The target is an Hth domain-containing protein from Haloarcula, possibly a single domain of it: MTEDRDSEGGRPREYDENDVLMALRDLDDGSGVRTGEVAERVGCSTRTALRRLSSLEEDGEVESVKVTERMKLWSVIGE

The starting antibody Fv, with heavy (HC) and light (LC) chains each numbered sequentially, is: VH: QVQLVQSGAEVKKPGSSVKVSCKASGGSYRHYLYSWVRQAPGQGLEWMGSISTHYGTANYAQKFQGRVTITADESTSTAYMELSSLRSEDTAVYYCARARILMMRHWGQGTLVTVSS VL: DIQMTQSPSSVSASVGDRVTITCRASQGIVFFLNWYQQKPGKAPKLLIYATHNRHSGVPSRFSGSGSGTDFTLTISSLQPEDFATYYCQQVNSPHTFGQGTKVEIK

Here is the predicted structure of the unmutated complex.
């Protein structure tokens, strides 16, 4: 399954902000992680990953830099 | 808050090696690239290479491939750069810099390495 | 490696002048371009990242523009503390600095 909404009749995949945050932490090597890379690790759509990452950014858990109209790089805010 | 403190100046003979340290204090160690950038007297900045502290992998400028080794020690929050087969042209100030999302926000104070016969 | 060519090599300017520094990449780097300021005896300081973004604490008189291969740093009204050497840096593949532009008073 590659989509987070792959079936109304089946069990939809549910991805909370913690799943997304953990995936970003695992991937973040300091060069920045693309939204699609986080999505792939979690197993959700890019749209879902972006929504969760944006929420985490509003909460101060992650930050981003917009590189192009279609590319953001994400990183965890240090602890 | 974050400080990068480098080892002291060194005087080296041609053909020898030098190893410069860069200790990070304050803040997180993970999720950064540690880069080494040198500057010969009166010259510009020259990137030598970087190490990912998350993956432990290093990447080097082609010019230095084979002569430079960049490592990191998580337990001491210290990055290292070793340059071998030194020549007089290697006389420079060597900076470490810590990058996040490709931005070198924090720089060490620099380490002068002088190579003379 | 991607080569970065800055121009001019130096500029002599007065306080209040508009100063423009250009940086050209040997191949496209999208927006992966940073600018640094360096004063004698000091480590460089980040000014601009990803072409347009001012780093925290950088005065608004500094701005960056460009894309692809051609980029500019503009100082809209030069101040006494702005006399320094400025470097661009591509971070697309791998990392390369321009040779620098010295901004001098006069």
């Amino acid at each position: 399954m590659t989509e987070d909404r792959d079936s109304e009749g089946g069990r939809p995949r549910e991805y909370d902000e913690n799943d997304v945050l953990m995936a970003l932490r695992d991937l973040d090597d300091g060069s920045g992680v693309r939204t699609g890379e986080v999505a792939e690790r979690v197993g959700c759509s890019t749209r879902t990953a972006l929504r969760r990452l944006s929420s985490l950014e509003e909460d101060g858990e992650v930050e981003s830099v917009k590189v192009t109209e279609r590319m953001k790089l994400w990183s965890v805010i240090g602890e | 808050q974050v400080q990068l403190v480098q080892s002291g100046a060194e005087v080296k003979k041609p053909g020898s090696s030098v190893k410069v340290s860069c200790k990070a204090s304050g803040g997180s160690y993970r999720h950064y690239l540690y880069s080494w950038v040198r500057q010969a007297p009166g010259q510009g900045l020259e990137w030598m290479g970087s190490i990912s502290t998350h993956y432990g992998t290093a990447n080097y400028a082609q010019k230095f491939q084979g002569r430079v080794t960049i490592t990191a020690d998580e337990s001491t929050s210290t990055a290292y750069m070793e340059l071998s087969s030194l020549r007089s042209e290697d006389t420079a100030v060597y900076y470490c810099a810590r990058a996040r999302i490709l931005m070198m926000r924090h720089w060490g104070q620099g380490t002068l390495v002088t190579v003379s016969s | 490696d991607i080569q970065m060519t800055q121009s001019p090599s130096s500029v002599s300017a007065s306080v209040g002048d508009r100063v423009t520094i250009t940086c050209r990449a040997s191949q496209g780097i999208v927006f992966f371009l940073n600018w640094y300021q360096q004063k004698p005896g000091k480590a460089p300081k980040l000014l601009i990242y990803a072409t347009h973004n001012r780093h925290s604490g950088v005065p608004s008189r500094f701005s960056g523009s460009g894309s692809g291969t051609d980029f500019t740093l503009t100082i809209s009204s030069l101040q006494p503390e702005d006399f320094a050497t400025y470097y661009c840096q591509q971070v697309n593949s791998p990392h390369t600095f321009g040779q620098g532009t010295k901004v001098e008073i006069k």

All structures and binding outcomes described here come from computational prediction, and none has been measured.

Round 1 combines HC Gly27Ala, HC Ile101Arg and LC Asn53Ile. Gly27 and Asn53 only graze the target, whereas Ile101, in CDR-H3, packs against target Glu63, Val65, Leu73 and Ser75 and shares a backbone hydrogen bond with target Gly30. The predicted outcome is a large loss of affinity, and the starting design remains the reference. The variant cannot be placed reliably on the target. A charged arginine in a partly hydrophobic site is a plausible cause, though it is not tested alone.

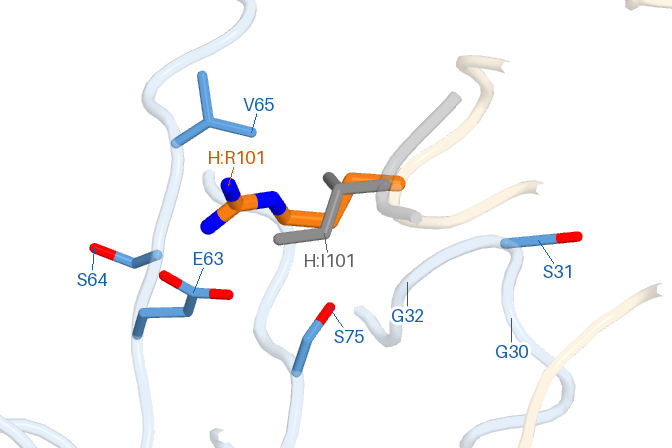
HC Ile101Arg is shown near target Gly30, Glu63, Val65 and Ser75, with the old side chain gray, the new one orange and target residues blue. Here and below, any dashes link polar atoms that lie close in one sampled model; the discussion ignores those that don't recur across predictions.

Round 2 introduces HC Tyr32Lys, Arg100Ser and Arg105Leu. Tyr32 brushes target Asp29 and Gly30. Both arginines form salt bridges with target Glu63, and Arg100 also hydrogen-bonds to target Ser75 and the Val76 backbone. These changes sharply decrease predicted affinity and are discarded. No dependable binding mode emerges, perhaps because serine cannot reach the partners of Arg100 and no arginine remains beside Glu63.

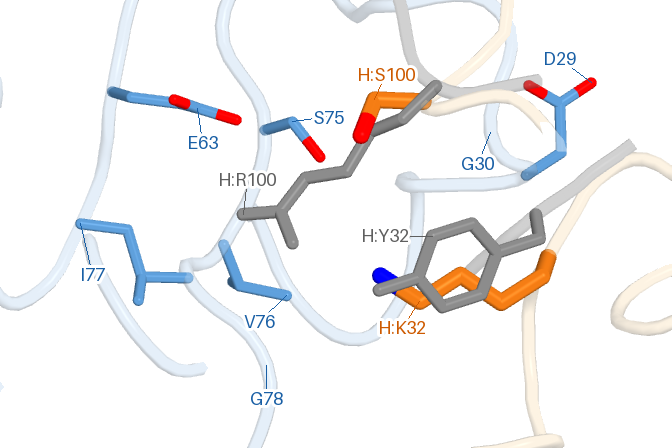
HC Arg100Ser and Tyr32Lys are overlaid on the earlier pose, near target Asp29, Gly30, Glu63, Ser75 and Val76.

Round 3 pairs HC His31Asn with LC Val30Asp. His31, in CDR-H1, rests against target Arg25, Asp28 and Val76 and hydrogen-bonds to the Asp28 backbone, while Val30, in CDR-L1, skims target Thr68. The substitutions enhance predicted affinity, and this variant becomes the reference. The compact amide of Asn31 bonds to the backbones of both target Arg25 and Asp28, and Asp30 packs against Thr68. LC Phe31 also gains a backbone hydrogen bond with target Val67, and LC Phe32 reaches target Leu73. Either mutation could contribute.

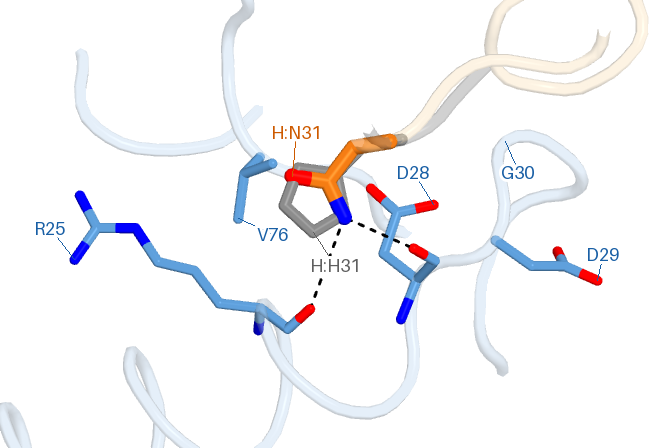
HC His31Asn is shown with target Arg25, Asp28 and Val76.

Round 4 tests HC Ser28Thr, at a CDR-H1 position in slight contact with target Glu79. With this mutation, modelled binding holds about steady, and the reference is kept. Threonine only brushes target Gly78 and Glu79, so its extra methyl group appears to add little.

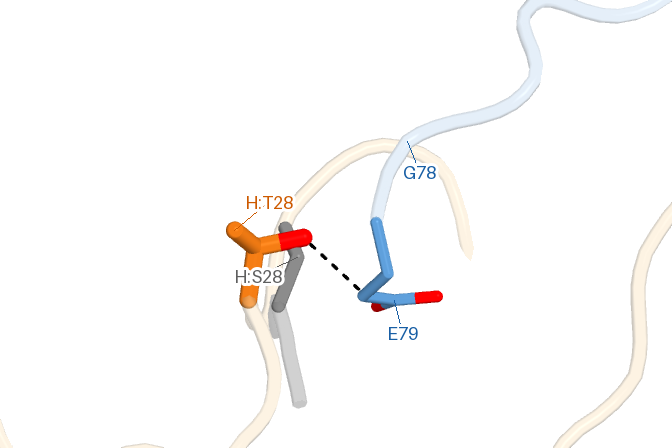
HC Ser28Thr is shown with target Gly78 and Glu79.

Round 5 combines HC Tyr32Trp, Arg100Gly and Leu102Phe. Tyr32 lies at the margin of the interface, Arg100 engages target Glu63, Ser75, Val76 and Ile77, and Leu102 rests on target Ser31. The prediction is a large loss of affinity, so the mutations are dropped. The complex has no reliable pose. Removing the long side chain at HC 100 may be responsible, although the larger aromatic rings could also crowd the interface.

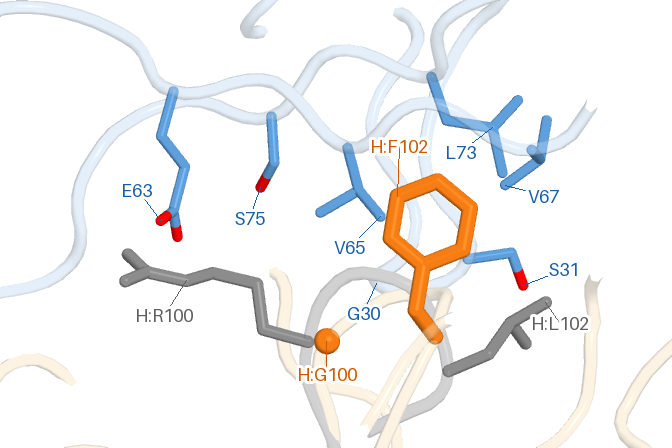
HC Arg100Gly and Leu102Phe are overlaid on the earlier pose, near target Ser31, Glu63, Leu73 and Ser75.

Round 6 makes HC Arg30Lys in CDR-H1, where the arginine sits near the like charge of target Arg25. The change leaves predicted affinity essentially unaltered and is not adopted. Lysine keeps the positive charge and makes no persistent target contact, which suggests that neither residue contributes much.

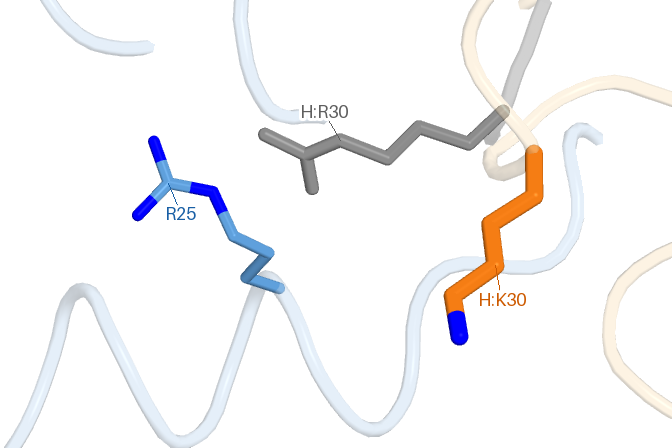
HC Arg30Lys is shown with target Arg25.

Round 7 introduces HC Asn31Leu, Ser52Tyr and Tyr55Asn. Asn31 bonds to the target backbone at Arg25 and Asp28. In CDR-H2, Ser52 grazes target Asp29 and Tyr55 packs against it. The substitutions reduce predicted affinity, and the reference stands. Leu31 retains only the contact with target Val76, Asn55 disengages, and HC His54 loses its bond to the target Asp26 backbone. Tyr52 gains a bond to the Asp28 backbone and packs along that loop, but apparently does not compensate.

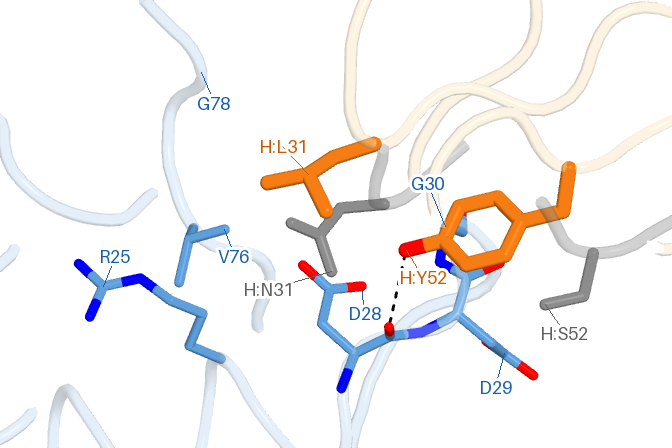
HC Asn31Leu and Ser52Tyr are shown with target Arg25, Asp28, Asp29, Gly30 and Val76.

Round 8 tests LC Phe32Asn, replacing a CDR-L1 ring that lies against target Val67 and Leu73. With this mutation, the model gives looser binding, and phenylalanine is retained. Asparagine still touches Val67 but not Leu73. A small polar side chain probably covers this hydrophobic strand surface less well than an aromatic ring.

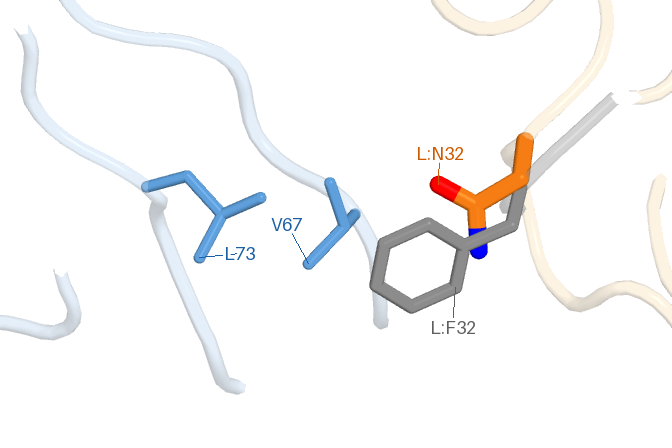
LC Phe32Asn is shown with target Val67 and Leu73.

Round 9 combines HC Asn31His, Ser52Asp and His54Lys. Asn31 bonds to the target Arg25 and Asp28 backbones, Ser52 lies just beside target Asp29, and His54 contacts Asp29 and bonds to the target Asp26 backbone. The predicted outcome is a loss of affinity, leaving the reference unchanged. His31 lacks the Arg25 bond, although Lys54 supplies one while losing contact with Asp29. Asp52 places a negative charge against Asp29, and this repulsion may contribute to the loss.

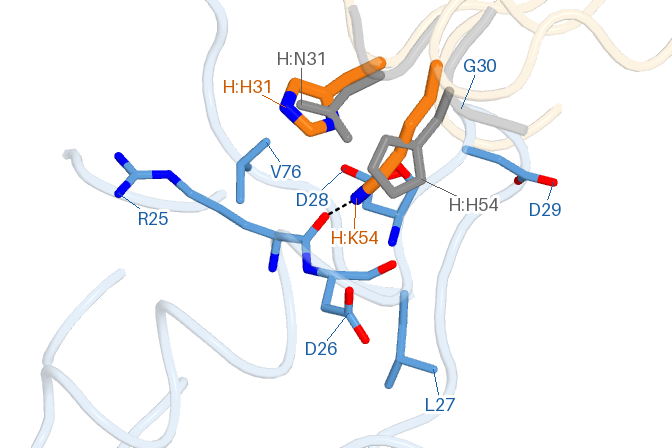
HC Asn31His and His54Lys are shown with target Arg25, Asp26, Asp28 and Asp29.

Round 10 pairs HC Leu102Ser with LC Asp30Leu, at positions resting on target Ser31 and Thr68, respectively. The changes decrease predicted affinity and are set aside. Leu30 still packs on Thr68, but Ser102 only skims target Gly30, and HC Ile101 loses contact with target Glu63. Serine may be too short to engage Ser31, though the loss of the LC aspartate could also matter.

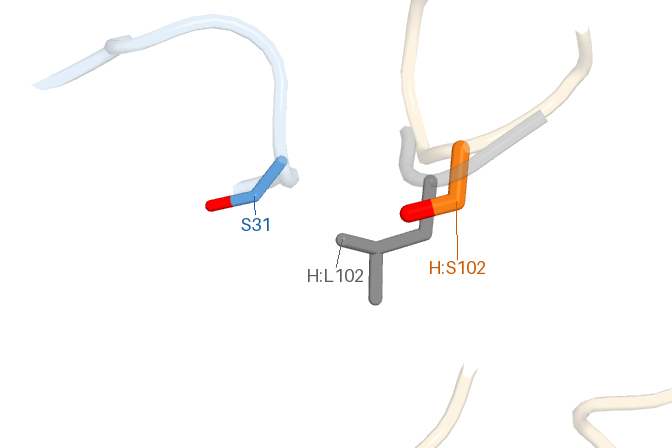
HC Leu102Ser is shown with target Ser31.

Round 11 introduces HC Ile101Leu, LC Phe31Leu and LC Phe32Tyr. Ile101 sits against target Glu63, Val65, Leu73 and Ser75. Phe31 runs along target Val67, Thr68 and Glu69, and Phe32 covers Val67 and Leu73. The substitutions enhance predicted affinity, giving a new reference. Leu101 keeps the isoleucine's contacts and adds target Ser64 and Trp74, suggesting that its branching fits these strands better. Leu31 preserves the backbone bond with Val67 but leaves Glu69, and Tyr32 packs only on Val67. The individual contributions are not separated.

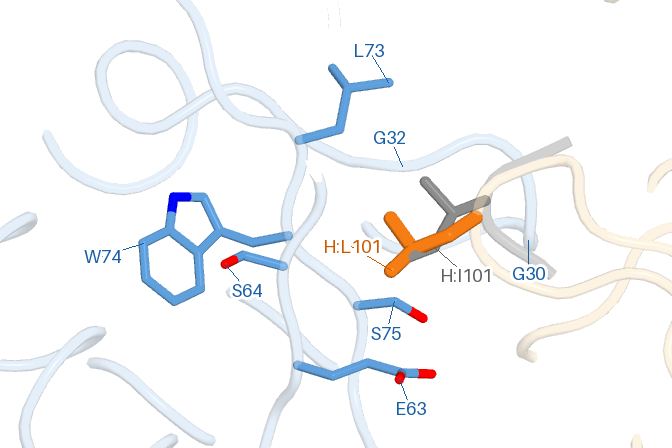
HC Ile101Leu is shown with target Glu63, Ser64, Leu73, Trp74 and Ser75.

Round 12 combines HC Ser52Met, HC Arg100Asp and LC Ala50Gln. Ser52 now packs on target Asp29, Arg100 pairs with target Glu63 and bonds to the Val76 backbone, and Ala50 grazes target Val65 and Lys66. With these mutations, much looser binding is expected, and none is carried forward. No trustworthy pose is obtained. Asp100 is a likely contributor, since it is short, cannot donate the hydrogen bond and would face the like charge of Glu63.

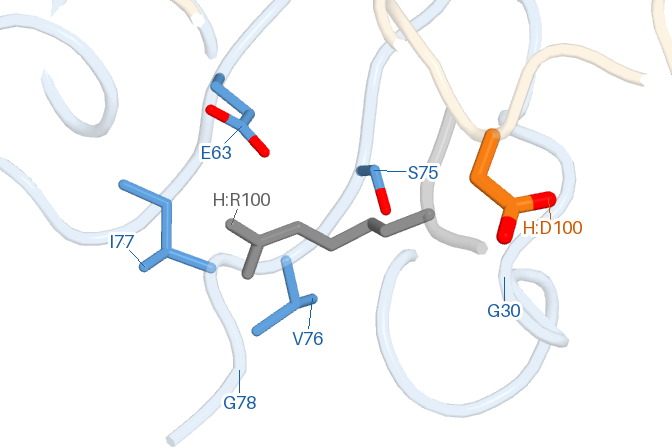
HC Arg100Asp is shown with target Glu63, Ser75, Val76 and Ile77.

Round 13 pairs HC Leu33Ile with HC Arg100Lys. Leu33, in CDR-H1, lies on target Gly30 and Ser31, while Arg100 contacts target Glu63, Ser75, Val76 and Ile77. The predicted outcome is little change in affinity, and the reference is kept. Ile33 contacts target Asp29 and Ser31, and HC Asn31 loses its bond to target Arg25. Lys100 gives up the Glu63 salt bridge but hydrogen-bonds to Ser75 and the Val76 backbone. A long, positively charged donor therefore seems to matter more here than the salt bridge itself.

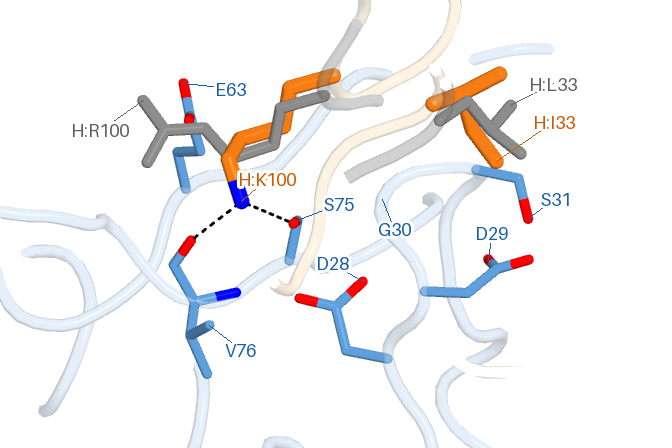
HC Arg100Lys and Leu33Ile are shown with target Asp29, Ser31, Glu63, Ser75 and Val76.

Round 14 introduces HC Ser28Thr, Ala99Glu and Arg100Lys. Ser28 now shares a backbone hydrogen bond with target Glu79, Ala99 brushes target Gly30, and Arg100 spans target Glu63 and the Ser75 strand. These changes increase predicted affinity, and the variant becomes the reference. Thr28 has no lasting contact, Glu99 only brushes Gly30, and Lys100 bonds as in round 13. HC Leu102 shifts from target Gly30 and Ser31 to Leu73. Glu99 is the only mutation not previously seen in a neutral round, but it is not isolated, and the contacts do not explain the gain.

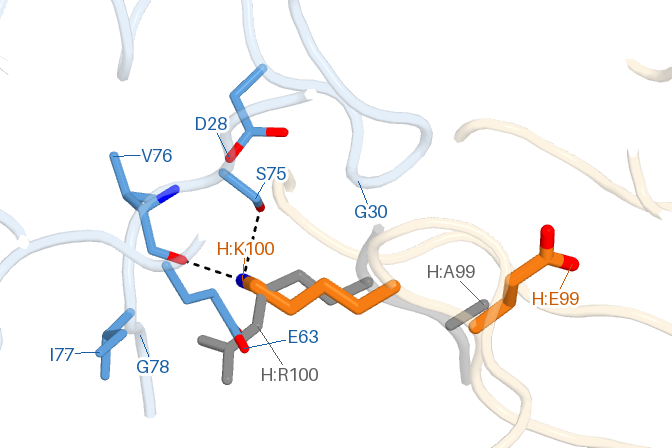
HC Arg100Lys and Ala99Glu are shown with target Gly30, Glu63, Ser75 and Val76.

Round 15 tests HC Leu102His, at a CDR-H3 position now packed against target Leu73. The substitution enhances predicted affinity and is adopted. His102 hydrogen-bonds to the target Ser31 backbone, while LC Tyr32 picks up Leu73, HC Lys100 reaches target Gly30 and HC Thr28 meets target Glu79. Histidine probably combines the polarity that leucine lacks with the reach that serine lacks.

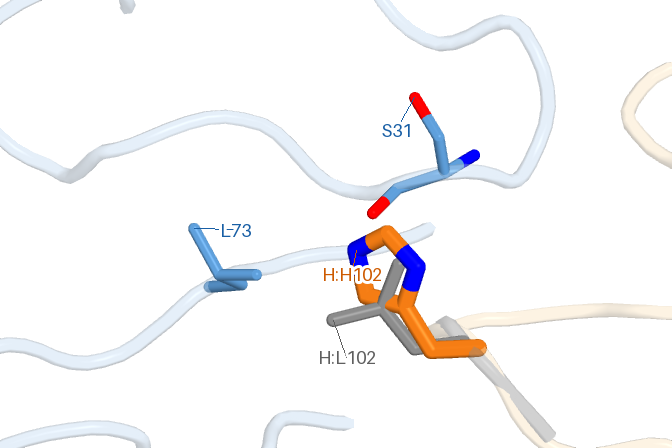
HC Leu102His is shown with target Ser31 and Leu73.

The round 15 design is the best overall, with a confidently modelled interface and far better predicted binding than the start. It carries HC Ser28Thr, His31Asn, Ala99Glu, Arg100Lys, Ile101Leu and Leu102His, together with LC Val30Asp, Phe31Leu and Phe32Tyr.

Its sequence is: VH: QVQLVQSGAEVKKPGSSVKVSCKASGGTYRNYLYSWVRQAPGQGLEWMGSISTHYGTANYAQKFQGRVTITADESTSTAYMELSSLRSEDTAVYYCAREKLHMMRHWGQGTLVTVSS VL: DIQMTQSPSSVSASVGDRVTITCRASQGIDLYLNWYQQKPGKAPKLLIYATHNRHSGVPSRFSGSGSGTDFTLTISSLQPEDFATYYCQQVNSPHTFGQGTKVEIK

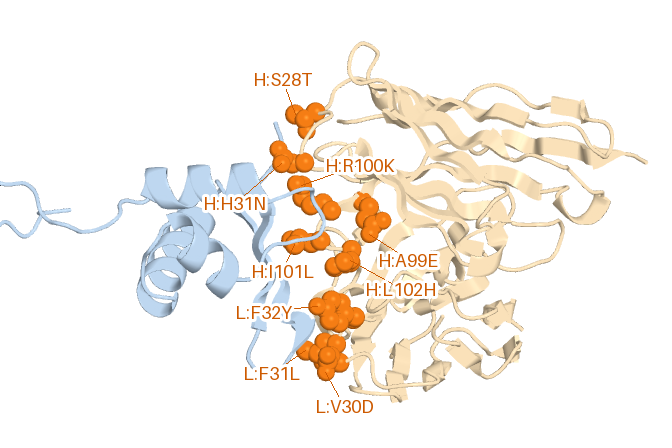
The final complex is shown with the target pale blue, the binder pale orange and side chains that differ from the start as orange spheres.

The predictions favor a binder that pairs hydrophobic packing on the target's strands with hydrogen bonds to its backbone. CDR-H3 is central, with lysine or arginine at HC 100 to reach target Ser75 and Val76, leucine at HC 101 against target Val65 and Leu73, and histidine at HC 102 for the target Ser31 backbone. HC Arg105 maintains the salt bridge with target Glu63. On the light chain, an aromatic ring at LC 32 suits target Val67 and Leu73, while LC Leu31 pairs with the Val67 backbone and LC Tyr49 packs on Val65. The target's acidic stretch from Asp26 to Asp29 is served by uncharged polar groups at HC Asn31, Ser52, His54 and Tyr55.

The clearest change to avoid in these predictions is a small polar residue at LC 32. On the evidence of combined mutations only, they also disfavor short or acidic residues at HC 100, arginine at HC 101, serine at HC 102 and a negative charge beside target Asp29.